# Mutating a minibinder against a DUF4219 domain-containing protein

The target is a DUF4219 domain-containing protein from Mesangiospermae, possibly a single domain of it.

Target sequence: MTSKASLNALAPSVFDGINYQVWDVCMEAYLDASDLWEVVSEEYEVPPLSNNPTMAQIKLHNEMRQRKSKAKASLFAVVSSTIFTRIITLKTANEIWNFLKKEYEGNE

Starting binder sequence: SLMTEEEIHEKLARSISPLMIKFKAEDAKIQRQLAASSSGKNRKAIRKAFQKAFDDFAQGILNAEKEASALAAQN

Computed backbone of the complex, before any changes:
């Protein structure tokens, strides 16, 4: 897989806890177009490096870590400061996504 | 000398919050530039600036998380 995770110039509007269903649809489309939806929608695991990794193994490991970080950064970038304080300690983009769904899905 | 889990979380938040503030400021500037631009050449430059700002933000998060994980492992 040679895809580069890169973002469009415009993300969805910042989510402040209102209109979750509209934000959800727009954010999923944005993440999918950025090749990040798989990282957000599933448990995306980065295997640790072995003791004597090849250069190819190091490169793949770094790409997976960067992809995982970009997914998390994308979610941080599109939430209000109040929501950010609630999600900053969650470990993965998948955990953040599931938290937002559980907390806000019924808020309409 | 070892940090508690709460101290590690606080350090992580203190590391990420300025990165988020910087990224949000750059994003706001980029949105104003995009709103003012009608040129395809200008939009390409604006997209490149956004990608750079986002990549820097994501790398900063990764660095902060590596540091927090290292501190947690010392416990």
């Amino acid at each position: 897989m040679t895809s580069k995770a890169s973002l469009n110039a415009l993300a969805p509007s910042v989510f402040d806890g209102i209109n979750y269903q509209v934000w959800d649809v727009c954010m999923e489309a944005y993440l999918d177009a950025s090749d990040l939806w798989e990282v957000v929608s599933e448990e995306y695991e980065v295997p640790p490096l072995s003791n004597n990794p090849t250069m190819a193994q190091i490169k793949l490991h770094n790409e997976m870590r960067q992809r995982k970080s970009k997914a998390k950064a994308s979610l941080f970038a599109v939430v209000s400061s109040t929501i950010f304080t609630r999600i900053i300690t969650l470990k993965t983009a998948n955990e953040i996504w599931n938290f937002l769904k559980k907390e806000y899905e019924g808020n309409e | 000398s070892l940090m508690t889990e709460e101290e590690i979380h606080e350090k992580l938040a203190r590391s990420i919050s300025p990165l988020m503030i910087k990224f949000k400021a750059e994003d706001a500037k980029i949105q104003r530039q995009l709103a003012a631009s009608s040129s395809g050449k200008n939009r390409k430059a604006i997209r490149k600036a956004f990608q750079k700002a986002f990549d820097d933000f994501a790398q900063g998060i990764l660095n902060a998380e590596k540091e927090a994980s290292a501190l947690a492992a010392q416990n």

All structures and outcomes here are computed predictions, not measurements, and real binding may differ.

## A13W and I16W

Problem: The starting binder, our first parent sequence, has no reliable placement on the target. Is replacing Ala13 and Ile16 in its first helix with tryptophan harmful or helpful to the complex?

Solution: Harmful, by prediction, so the parent sequence stays. The mutant cannot be placed reliably either, leaving no contacts to explain why.

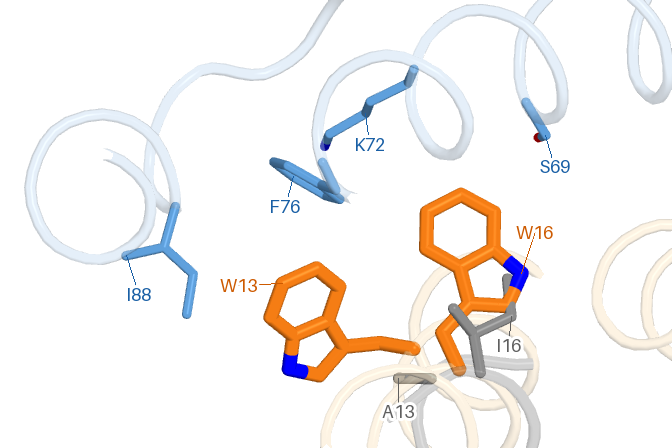
A13W and I16W near target Ser69, Lys72, Phe76 and Ile88, with the old binder laid onto the new pose, old side chains gray, new ones orange and target residues blue. Here and below, any dashes link polar atoms that lie close in one sampled model; the text goes by what most predictions agree on, which may be fewer bonds.

## Q51V

Problem: Gln51, in the binder's second helix, has no assignable contacts. Please excuse the basic question, but what does Q51V do to affinity?

Solution: It leaves predicted affinity about the same and is not kept. How the binder sits remains uncertain.

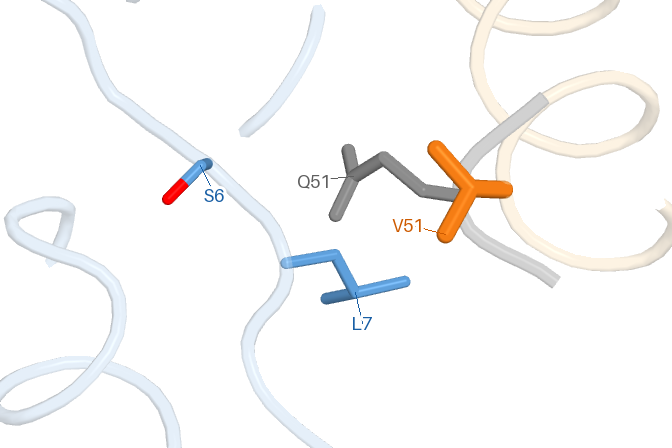
Q51V beside target Ser6 and Leu7.

## S17I

Problem: Ser17, in the binder's first helix, likewise has no known partner. What happens to affinity when S17I is introduced?

Solution: Predicted affinity holds roughly steady. Ile17 rests against target Ile88, but this hydrophobic pairing brings no clear advantage, and serine stays.

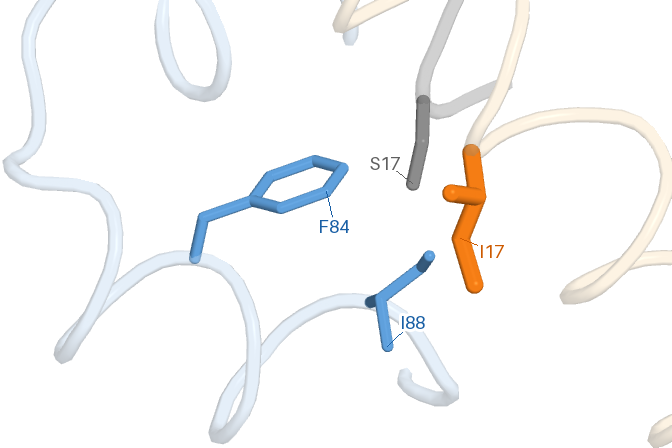
S17I beside target Phe84 and Ile88.

## L12S

Problem: The contacts of Leu12, in the binder's first helix, are also undefined. Is binding gained or reduced with L12S?

Solution: Gained, in the prediction, and this mutant becomes the parent sequence. Ser12 makes no consistent target contact, so the benefit may be indirect: removing leucine could discourage a competing arrangement.

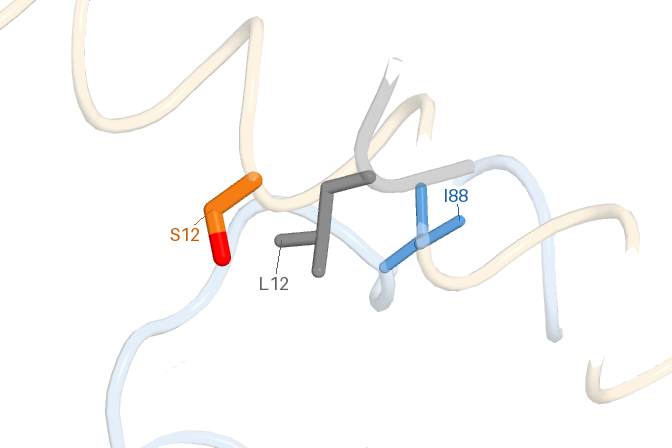
L12S with target Ile88.

## A13V and A58H

Problem: Binder Ala13 touches target Ile88 and Thr89. On the second helix, binder Ala58 touches target Lys70 and hydrogen-bonds through its backbone to target Ser69. Are A13V and A58H together harmful or helpful?

Solution: Very helpful to predicted binding, and both enter the parent sequence. Val13 keeps alanine's partners while offering more hydrophobic surface. His58 hydrogen-bonds to target Ser69 and the backbone of Gln66 and Lys70, and lies against Ser69, Lys70 and Ala73. Its polar ring seems suited to both bonding and packing along this target helix.

Binder Lys24 also gains a hydrogen bond to the target's Val79 backbone, and binder Phe54 meets target Lys70 and Ala77. This mutant alone cannot divide the credit between its mutations.

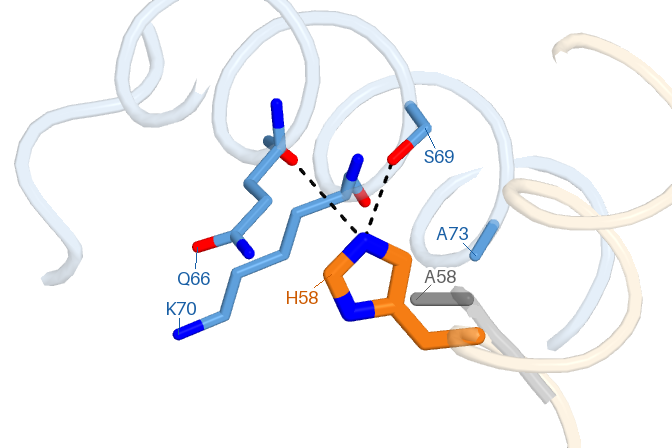
A58H beside target Gln66, Ser69, Lys70 and Ala73.

## H58Q

Problem: Binder His58 hydrogen-bonds to target Gln66, Ser69 and Lys70. What does H58Q do to affinity?

Solution: It sharply reduces predicted affinity, so histidine stays. Gln58 still touches target Lys70 and Ala73, and its backbone bonds to target Ser69, but the bonds to the target backbone disappear. A flexible amide apparently cannot reproduce the ring's geometry.

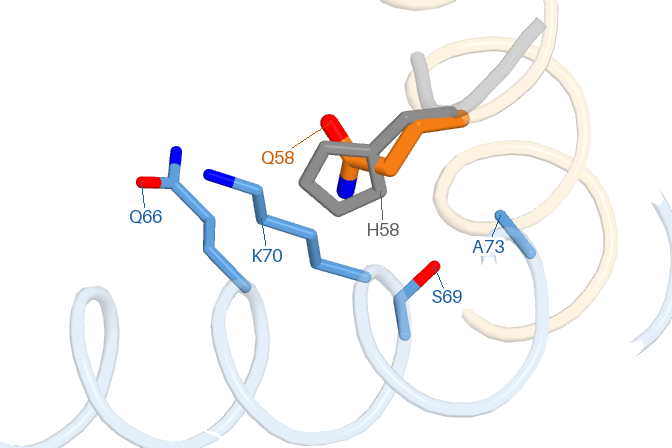
H58Q beside target Gln66, Ser69, Lys70 and Ala73.

## F50M and H58A

Problem: In the binder's second helix, Phe50 has no regular target partner, while His58 bonds to the target helix around Ser69. What happens to affinity with F50M and H58A?

Solution: Predicted affinity falls, and neither is kept. Met50 only grazes target Ser6 and Leu7. Ala58 touches target Lys70 and bonds through its backbone to target Ser69, while binder Phe54, Leu62 and Lys66 lose some packing. Losing the histidine ring is a plausible cause, though F50M may contribute.

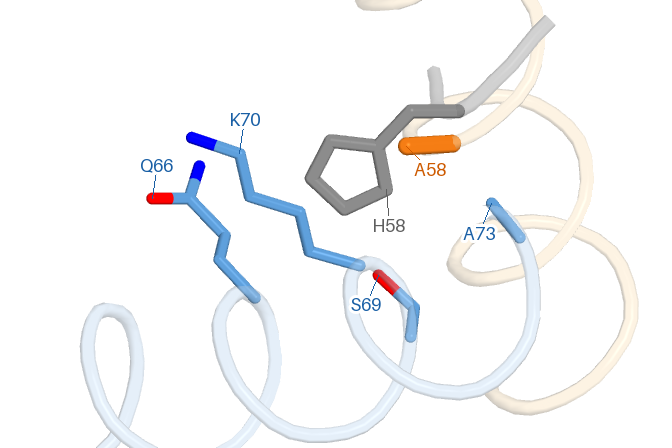
H58A beside target Gln66, Ser69, Lys70 and Ala73.

## V13N

Problem: Binder Val13 sits against target Ile88 and Thr89. Is binding gained or reduced with V13N?

Solution: Predicted binding is greatly reduced, so valine stays. Asn13 touches target Ile88 but not Thr89, and binder His58 loses its bond to target Ser69 as binder Glu65 gains one. A polar amide probably matches the isoleucine surface poorly.

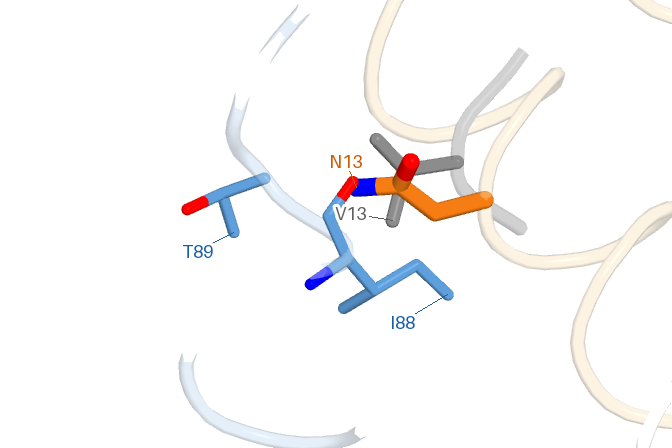
V13N beside target Ile88 and Thr89.

## F23K and F54Y

Problem: Binder Phe23, on the first helix, touches target Ala77. Binder Phe54, on the second, covers target Lys70, Ala73, Ser74 and Ala77. Are F23K and F54Y harmful or helpful?

Solution: Very harmful to the modelled complex, and both are dropped. The binder shifts, leaving Lys23 without a lasting contact and Tyr54 against target Ala11 and Ala77. Binder Lys24 loses its bond to target Val79. Adding a charge and a hydroxyl may disrupt packing over the target's small alanines, but their effects cannot be separated.

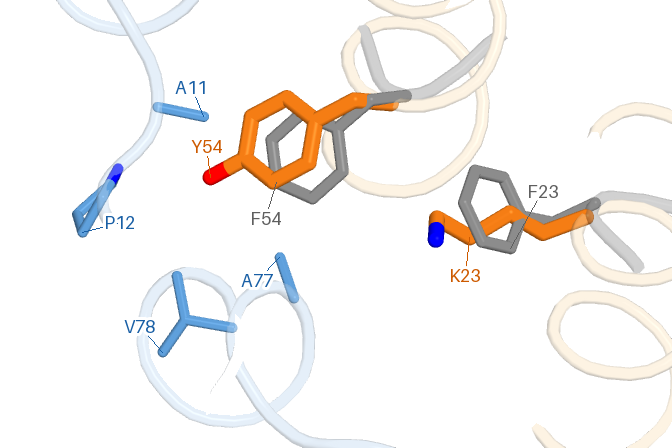
F23K and F54Y near target Ala11, Pro12, Ala77 and Val78, with the old binder laid onto the new pose.

## S17L

Problem: In the current parent sequence, Ser17 just brushes target Ile88. What does S17L do to affinity?

Solution: It leaves predicted affinity essentially alone and is not kept. Leu17 packs against target Ile88, while binder Lys66 loses touch with target Arg65. As with isoleucine, extra hydrophobic contact here seems to add little.

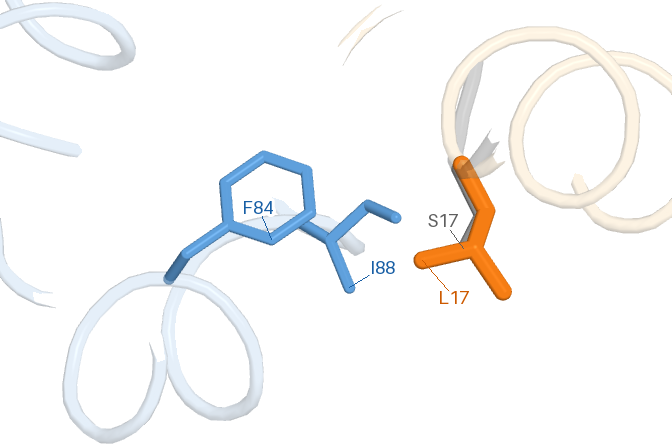
S17L beside target Phe84 and Ile88.

## I16H and I61S

Problem: Binder Ile16 rests on target Ile88, and binder Ile61, in the second helix, on target Ala73 and Phe76. What happens to affinity when I16H and I61S are introduced?

Solution: Predicted affinity falls steeply, so both isoleucines stay. The binder no longer has a dependable placement. Polar replacements probably undermine the hydrophobic interface, though either mutation could dominate.

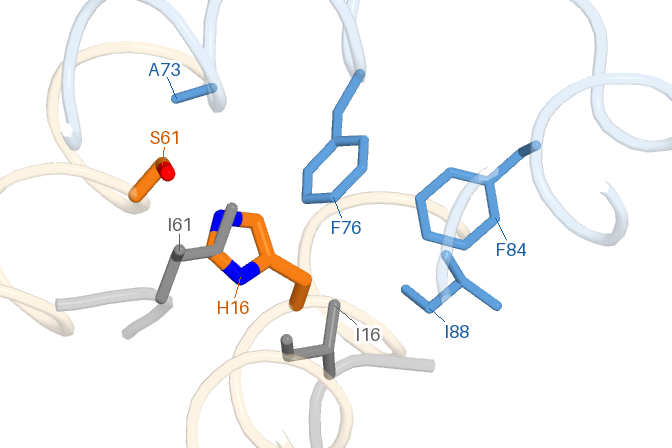
I16H and I61S with target Ala73, Phe76, Phe84 and Ile88.

## F50V

Problem: Binder Phe50 makes no persistent target contact. Is binding gained or reduced with F50V?

Solution: Greatly reduced, by prediction, and phenylalanine stays. Val50 also lacks a regular partner, yet binder Phe54 loses target Lys70, and binder His58 loses its bonds to target Gln66 and Ser69. The large ring may support the binder's own structure and so position the residues that do make contact.

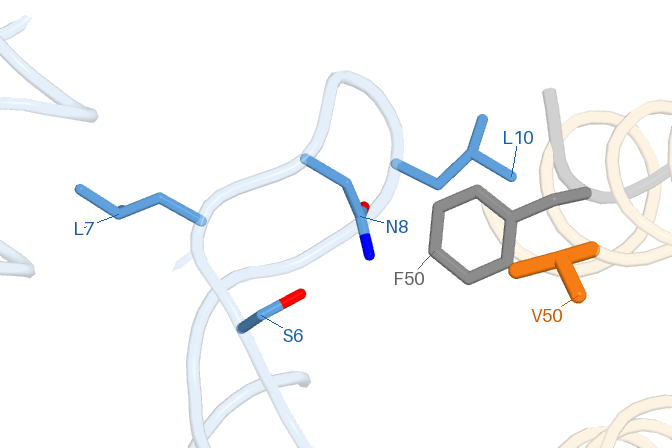
F50V with target Ser6, Leu7, Asn8 and Leu10.

## I30L

Problem: Ile30, in the binder's first helix, does not consistently touch the target. Is I30L harmful or helpful?

Solution: Helpful, in the prediction, and it joins the parent sequence. Leu30 makes no regular contact either, so the interface does not explain the gain. Leucine's greater preference for helices is one possibility.

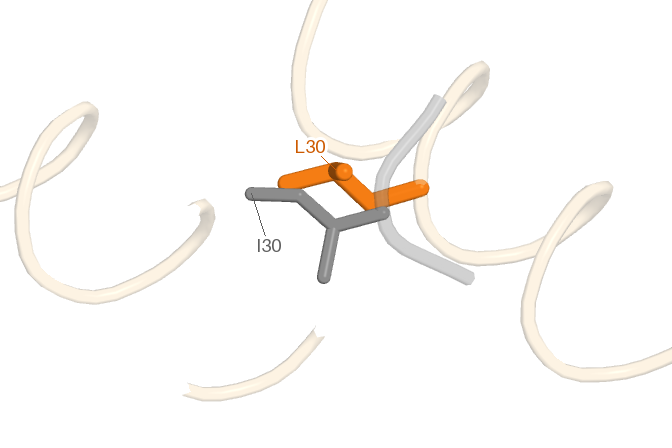
I30L, with no target residue near enough to draw.

## M20W

Problem: Met20, in the binder's first helix, lies against target Phe76 and Phe84. What does M20W do to affinity?

Solution: It raises predicted affinity and is carried forward. Trp20 keeps both partners, reaches target Ser80 and Ser81, and hydrogen-bonds to the target's Phe76 backbone. Its broad indole ring likely covers this aromatic patch more fully while supplying a hydrogen-bond donor that methionine's side chain lacks.

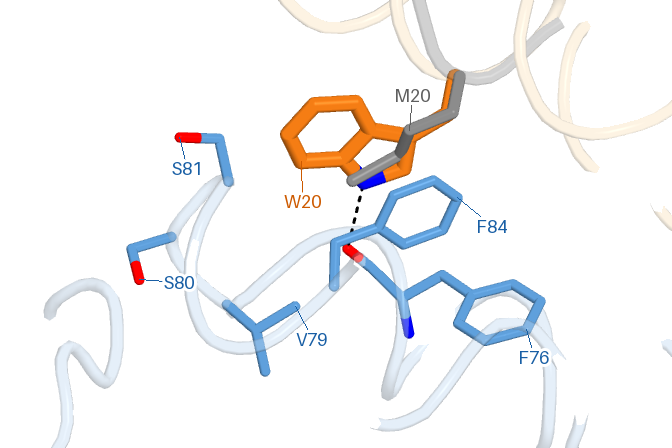
M20W among target Phe76, Val79, Ser80, Ser81 and Phe84.

## D27K

Problem: Asp27, in the binder's first helix, has no settled target partner. What happens to affinity with D27K?

Solution: Predicted affinity holds about steady, and aspartate stays. Lys27 bonds to the target's Ala77 backbone, and nearby binder residues meet target Ala5 and Leu7. However, binder Lys24 loses its own bond to Ala77, so one lysine may simply be standing in for the other.

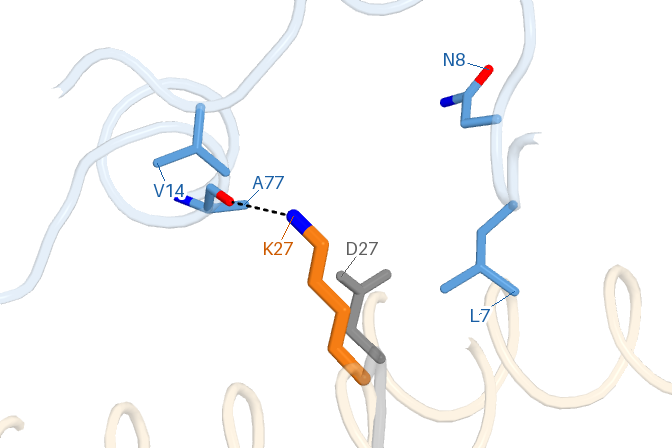
D27K with target Leu7, Asn8, Val14 and Ala77.

## Q51H

Problem: Binder Gln51 now skims target Lys4. Is binding gained or reduced with Q51H?

Solution: Neither; predicted binding is about unchanged, and glutamine stays. His51 lightly touches target Asn8, which binder Phe50 also meets. These contacts near the target's N-terminus appear to matter little.

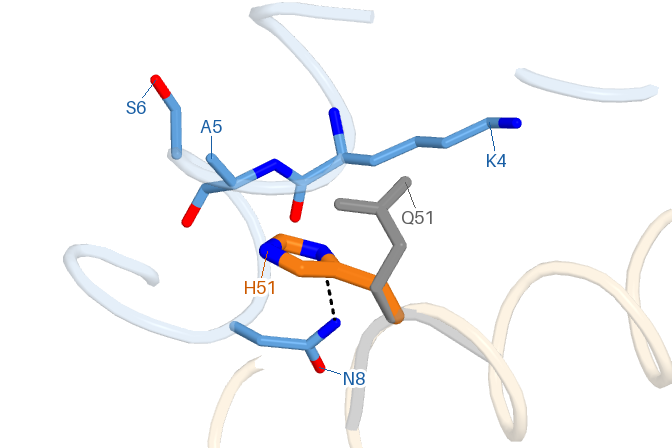
Q51H near target Lys4, Ala5, Ser6 and Asn8.

## K66I

Problem: Lys66, in the binder's second helix, leans on target Arg65. Is K66I harmful or helpful?

Solution: Roughly neutral by prediction, so it is not kept. Ile66 scarcely reaches target Arg65, while binder Gln31 and Phe50 meet target Leu7 and binder His58 adds packing against target Gln66. Small gains and losses may cancel.

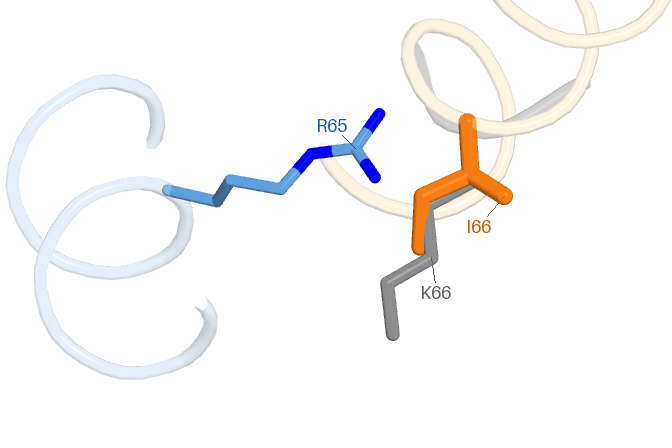
K66I beside target Arg65.

## What this target wants from a binder

The best-ranked variant carries L12S, A13V, M20W, I30L and A58H. It has a confidently modelled interface and is predicted to bind far better than the start.

Its sequence: SLMTEEEIHEKSVRSISPLWIKFKAEDAKLQRQLAASSSGKNRKAIRKAFQKAFDDFHQGILNAEKEASALAAQN

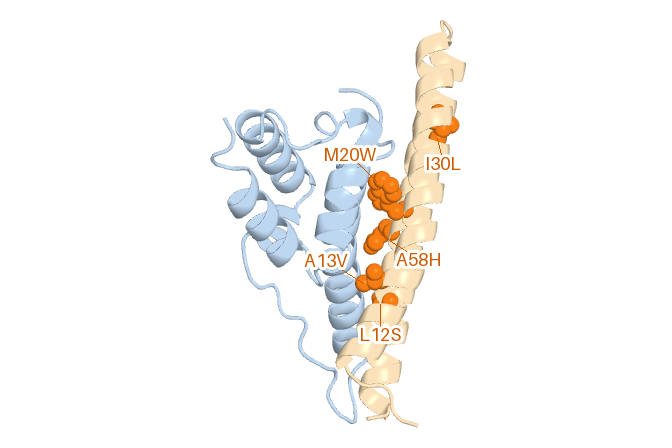
The whole final complex, with the target pale blue, the binder pale orange and side chains that differ from the start as orange spheres.

On the binder's first helix, the predictions favor a compact hydrophobic residue such as Val13 against target Ile88 and Thr89, and Trp20 against target Phe76 and Phe84. On the second, they favor His58, whose ring both packs and hydrogen-bonds around target Ser69. Binder Phe23, Phe54, Phe57 and Ile61 form a nonpolar cover over target Ala73, Phe76 and Ala77, although none is tested alone.

Polar contacts, also untested individually, complete the modelled interface. Binder His9 bonds to the target backbone at Thr89, binder Lys24 does so at Ala77 and Val79, and binder Glu65 forms a salt bridge with target Lys72.

The predictions also favor Ser12, Leu30 and Phe50 in the binder despite their lack of regular target contact, and are largely indifferent to the mutations tried at positions 17, 27, 51 and 66. They argue against replacing His58, putting asparagine at 13 or shrinking Phe50 to valine, and against the paired changes that put tryptophans at 13 and 16 or add polarity at 16 and 61 or at 23 and 54.